The target is a winged helix-turn-helix domain-containing protein from Bacteroidales.

Target sequence: MNKEEIGLNAGMVWHLLSDNAKWSYRTLKEKAGLGDRELGAALGWLAREDKIEIHQEGDELYVSLGINIFIG

Starting nanobody, numbered sequentially along the chain: QVQLQESGGGLVQAGGSLRLSCAASGSTSRIARHDWDRQAPGKQRELVATISVGGYTNYADSVKGRFTISRDNAKNTVYLQMNSLKPEDTAVYYCNANVALSFHVFETYWGQGTQVTVSS

Predicted starting complex, target first:
């Protein structure tokens, strides 16, 4: 896994999130077709850029777009 | 632009095996994911298998343990090895690629499909 792959995966994951819904980690992983290491790295990339919100609810992580994504 | 060419379809008896190929040409360095989908007559298209740019694979429940997706980066070719074929696997199989046009903009490119027919 290298920086180019992480960037491609991050872009793809962000594209999937464009429906502005809250995604469970499990569902996002399935839809993206990624393993835990790949999705984790992609989410880390997006989180560092403030493109997503991540929060724990019970035993599940949830991911959604950050509030500033729709400024335009 | 990415062009996809499927091959390897045909008629096979139940219990048999078939290997599909999907050769990619054009701007292949920006492919984030390859998929194989299939569509039987009168049914909705369904995802069969995926392979990520990093090589992670995923499968529909109906084909797990029987089908294997793989990739040869030197040939820009993705394969679907189909073993223990059943009549319900009869469908047109489509290769597709999800390609980054920019960091945030993706487009899906499709092959024309290849027929797989499994006789009982």
């Amino acid at each position: 896994m290298n920086k180019e792959e992480i960037g491609l995966n991050a872009g793809m994951v962000w594209h999937l999130l464009s429906d502005n819904a809250k995604w469970s980690y499990r569902t996002l992983k399935e839809k993206a077709g990624l393993g835990d290491r790949e999705l984790g790295a992609a989410l880390g990339w997006l989180a560092r850029e403030d493109k997503i919100e991540i929060h724990q609810e019970g035993d599940e992580l949830y991911v959604s777009l950050g509030i500033n994504i729709f400024i335009g | 632009q990415v062009q996809l060419q499927e091959s390897g379809g045909g008629l096979v008896q139940a219990g048999g095996s078939l290997r599909l190929s999907c050769a990619a040409s054009g701007s292949t360095s920006r492919i984030a994911r390859h998929d194989w989908d299939r569509q039987a007559p009168g049914k909705q298209r369904e995802l069969v298998a995926t392979i990520s740019v990093g090589g992670y694979t995923n499968y529909a429940d109906s084909v797990k343990g029987r089908f294997t997706i793989s990739r040869d980066n030197a040939k820009n070719t993705v394969y679907l090895q189909m073993n223990s074929l059943k009549p319900e696997d009869t469908a047109v199989y489509y290769c597709n690629a999800n390609v980054a046009l920019s960091f945030h903009v993706f487009e899906t490119y499709w092959g024309q499909g290849t027929q797989v027919t499994v006789s009982s």

All structures here were modelled, and every effect on binding is a prediction rather than a measurement.

The first round tried S29L in the nanobody's CDR1, and it scored below the starting design. The serine had only grazed the target's L8, and with leucine there the complex could not be modelled reliably. So faint a contact offers little explanation for the drop.

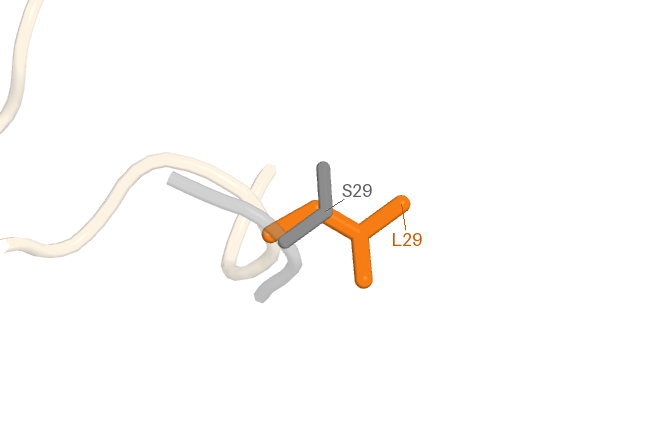
S29L, with no target residue near enough to draw; close-ups show the old side chain in gray, the new in orange and target residues in blue. The close-ups each come from a single predicted structure, whose polar contacts are dashed; the text goes by what most predictions agree on, which may be fewer bonds.

G54P+N98R came out far behind in the prediction. G54 in CDR2 had lain at the fringe of the target's E5 and E38, while N98 in CDR3 brushed its M12. No dependable binding pose emerged. Proline may have strained the loop, or arginine may have crowded the methionine.

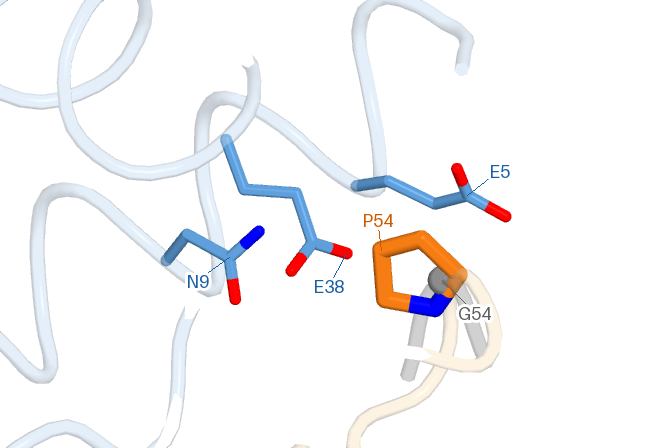
G54P laid onto the earlier design's pose, near target E5, N9 and E38.

With H104Y in CDR3, the modelled interface improved. Histidine had rested against the target's W14. Tyrosine kept that contact, reached G11, L46 and K51, and formed a hydrogen bond to E49, while the binder's neighboring F103 traded target A10 for G7. The larger ring probably filled the site better while delivering a hydroxyl to the acidic side chain. This design became the current lead.

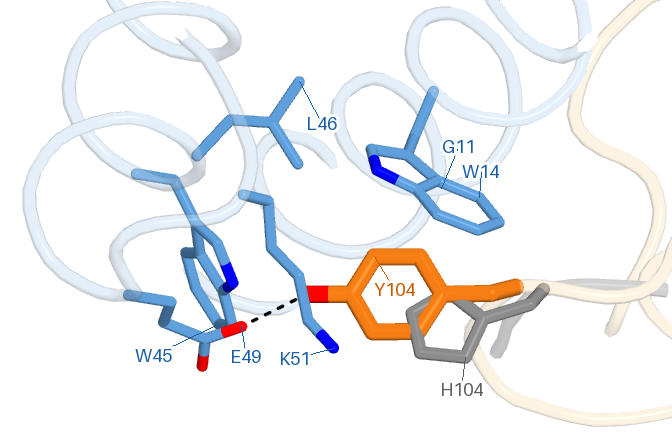
H104Y among target G11, W14, W45, L46, E49 and K51.

R33I+S52G was predicted to destabilize the complex severely, and the nanobody could no longer be placed with confidence. Its R33, in CDR1, had leaned on the target's M12 and hydrogen-bonded to the backbone of K31 and A32, bonds an isoleucine side chain cannot make. S52 in CDR2 had only skimmed target G33 and L34, although glycine could have loosened that binder loop.

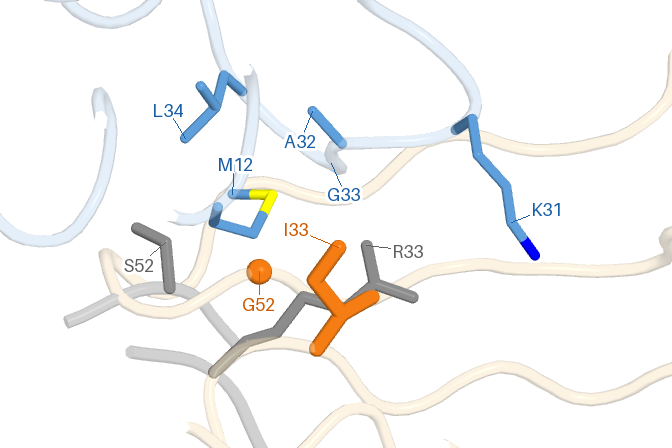
R33I+S52G beside target M12, K31, A32, G33 and L34.

F106M in CDR3 scored about level with the current lead and was not kept. Methionine covered the same target residues as phenylalanine, G11, M12 and H15, though the binder's Y104 lost touch with G11. This helical surface seemed to accept a flexible hydrophobic chain as readily as a ring.

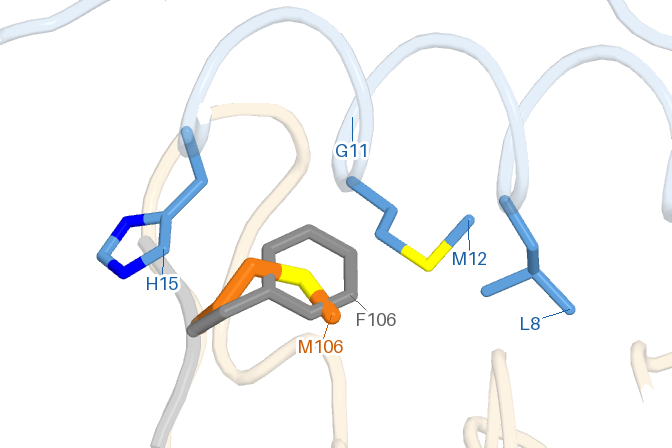
F106M against target L8, G11, M12 and H15.

The predicted effect of Y56V in CDR2 was negative. Tyrosine had lain along the target's G33, L34 and G35 loop, whereas valine touched L34 and E38 and left the glycines behind. Glycine exposes the backbone, which a flat ring can probably cover better than a short, branched side chain.

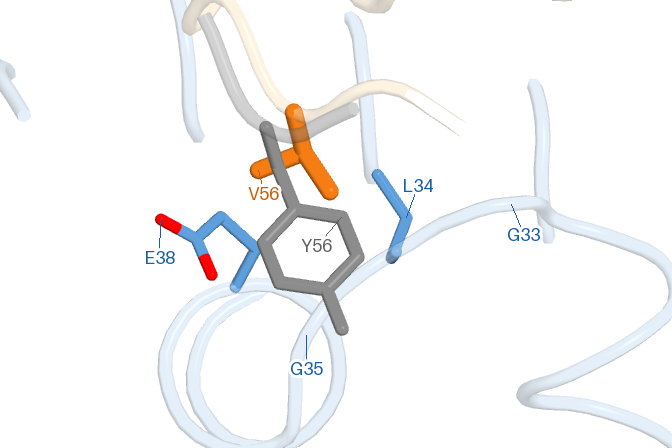
Y56V by target G33, L34, G35 and E38.

Y104K scored below the current lead. Lysine stayed against the target's W14 and made a hydrogen bond to H15 through backbone, but gave up G11, L46, K51 and the bond to E49. The binder's F103 shifted from G7 to A10, W14 and L46, and its R33 slipped off M12. A positive charge near E49 might look attractive, yet no salt bridge appeared.

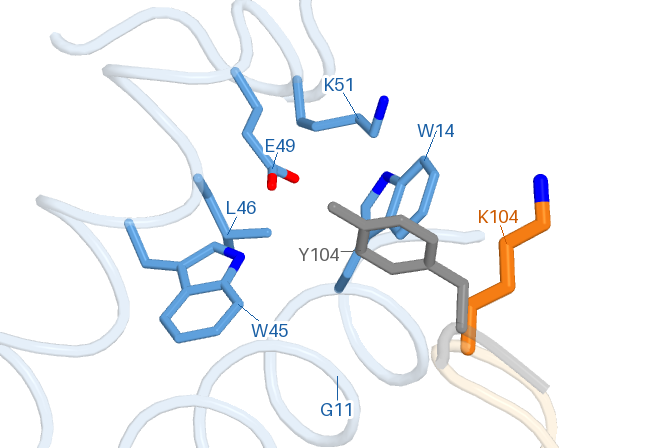
Y104K with target G11, W14, W45, L46, E49 and K51.

The modelled interface deteriorated sharply with T50Y in CDR2. Threonine had made only glancing contact with the target's G33, and the variant had no trustworthy pose. There may have been too little room for a bulky ring beside that loop.

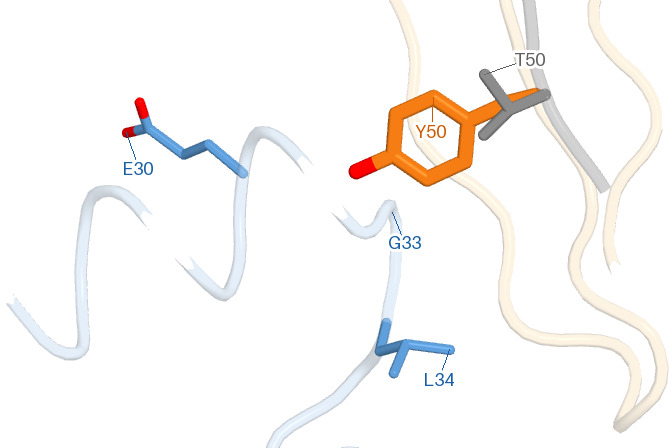
T50Y near target E30, G33 and L34.

V53N+Y104F fell far behind in the prediction, leaving the binding geometry uncertain. V53 in CDR2 had nestled against the target's E5 and L8, and asparagine is a less natural partner for leucine. Phenylalanine at binder position 104 lacked the hydroxyl that had bonded to target E49. Either loss, or both, could have been responsible.

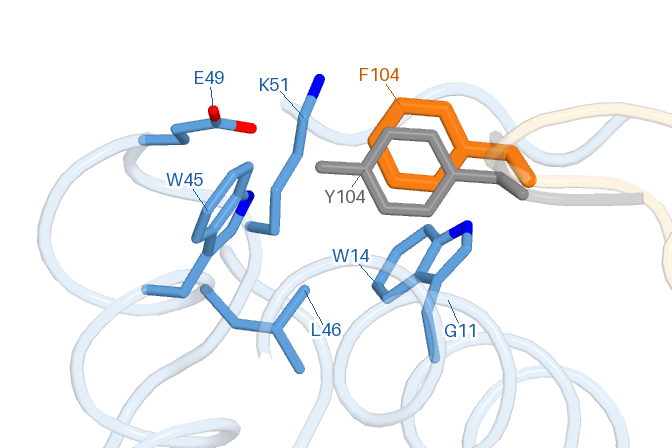
Y104F with target G11, W14, W45, L46, E49 and K51.

R30E+Y56F made essentially no difference to the prediction, so the current lead stayed. Position 30 in CDR1 remained at the edge of the target's L8 despite the charge reversal. Phenylalanine preserved the contacts with target G33, L34 and G35 and added E38. Unless the substitutions offset each other, the ring at position 56 mattered more than its hydroxyl.

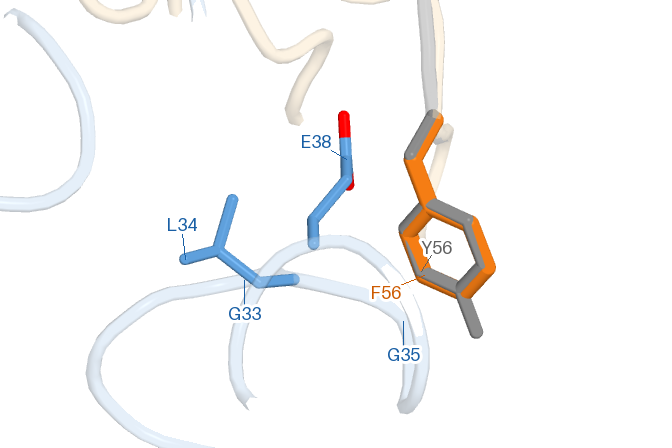
Y56F along target G33, L34, G35 and E38.

R33V on its own scored far below the current lead, with no reliable placement on the target. Valine has neither arginine's long chain, which had met the target's M12, nor its hydrogen bond donors for the K31 and A32 backbone. This single substitution suggested that the arginine was an anchor.

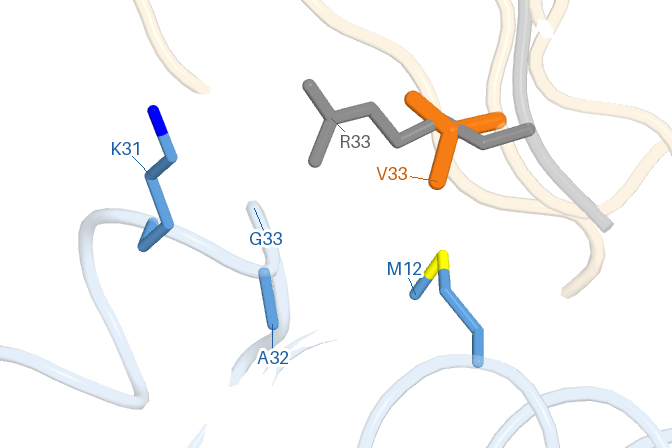
R33V facing target M12, K31, A32 and G33.

For R33I+V53N, the predicted effect was strongly negative, and the model settled on no convincing pose. The pair removed both the arginine that bonded to the target's backbone and the valine beside its E5 and L8. Losing arginine might have been enough, given R33V, so the cost of V53N remained unknown.

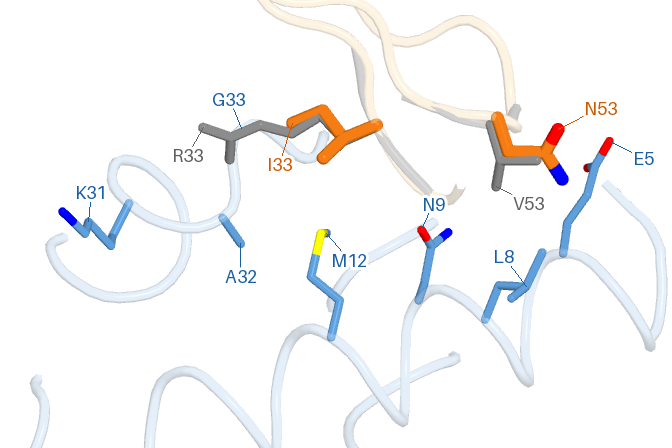
R33I+V53N laid onto the earlier design's pose, near target E5, L8, N9, M12, K31, A32 and G33.

G54N+N58T, both in CDR2, was predicted to destabilize the complex greatly. G54 had been in marginal contact with the target's E5, and N58 had hydrogen-bonded to the backbone of its G33. The variant's pose was too uncertain to read, and this round alone could not separate the substitutions.

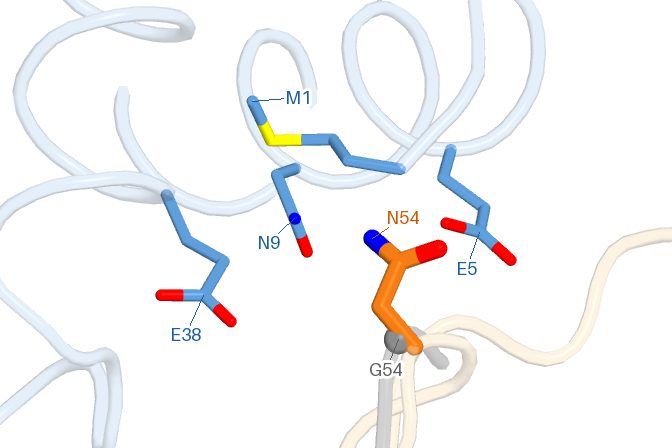
G54N laid onto the earlier design's pose, near target M1, E5, N9 and E38.

Y56P came out far behind in the prediction and yielded no credible arrangement of the complex. Proline removed the aromatic face that had covered the target's G33, L34 and G35. It also restricts the backbone, which may explain why it fared worse than valine.

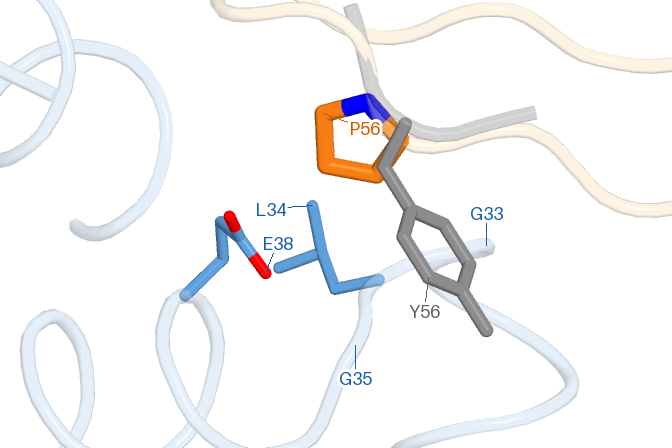
Y56P by target G33, L34, G35 and E38.

N98L+F103D in CDR3 scored above the current lead and replaced it. N98 had no consistent target contact by then, whereas leucine settled against M12, a good hydrophobic match. F103 had touched target G7, G11 and W45, while aspartate merely brushed G11. Elsewhere, the binder's F106 gained L8, its R33 lost M12 and its Y104 lost L46. The new leucine contact is a plausible reason for the gain, but neither substitution was tested alone.

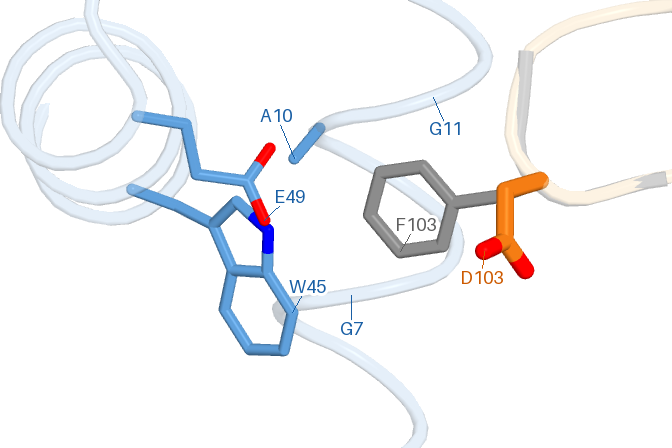
F103D near target G7, A10, G11, W45 and E49.

Y56E made the modelled interface deteriorate. Glutamate held on to the target's L34 and G35, but lost G33 and put a negative charge close to E38. Repulsion probably compounded the loss of the ring.

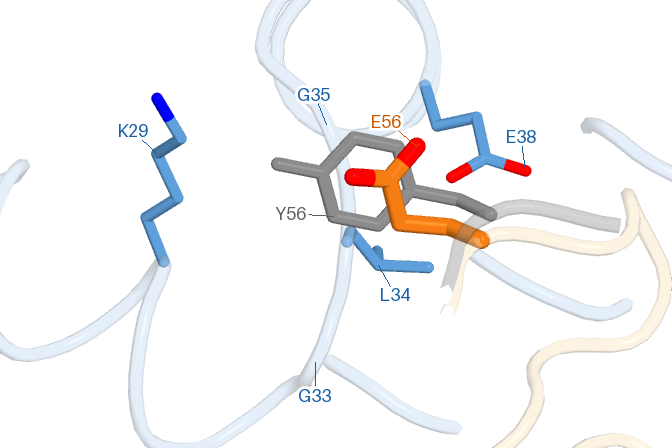
Y56E with target K29, G33, L34, G35 and E38.

N58T by itself came out ahead in the prediction and was kept. Asparagine's hydrogen bond to the backbone of target G33 gave way to threonine resting against the same residue. The contacts do not show why that trade helped. In hindsight, the result pointed to G54N as the likelier problem in the earlier pair, although the lead had changed since then.

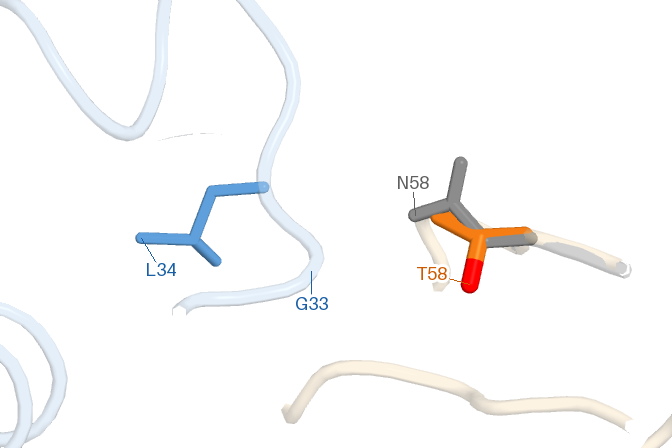
N58T beside target G33 and L34.

The best design overall carried N58T+N98L+F103D+H104Y. It scored far above the starting nanobody, with moderate confidence in its predicted interface.

Final sequence: QVQLQESGGGLVQAGGSLRLSCAASGSTSRIARHDWDRQAPGKQRELVATISVGGYTTYADSVKGRFTISRDNAKNTVYLQMNSLKPEDTAVYYCNALVALSDYVFETYWGQGTQVTVSS

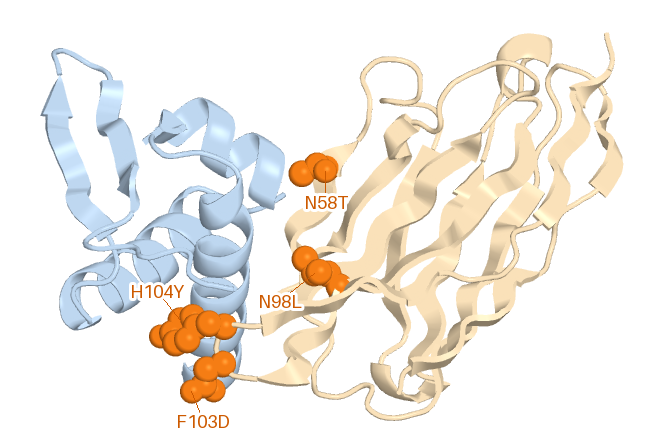
The whole final complex, with the target in pale blue, the binder in pale orange and side chains that differ from the start as orange spheres.

Against this target, the predictions favor hydrophobic cover for the helical face bearing L8, G11, M12 and H15. The binder's A32, V53, L98 and F106 supplied it, with methionine about as good at 106. They favor tyrosine at binder position 104, lying against target W14 and bonding to E49, and arginine at 33, bonding to the backbone of target K31 and A32 and touching M12 in the final model. Along the target's G33 to G35 loop, they favor an aromatic ring at binder position 56 and threonine at 58. Position 103 did not need a ring, at least alongside L98.

The predictions argue against shortening the binder's R33 to a branched hydrophobic residue, putting lysine at 104, or replacing the ring at 56 with valine, proline or a glutamate near target E38. They also discourage leucine at 29 and tyrosine at 50, so a light contact should not be taken as spare room. Glycine is the cautious choice at 54, though its replacements were tested only alongside other substitutions.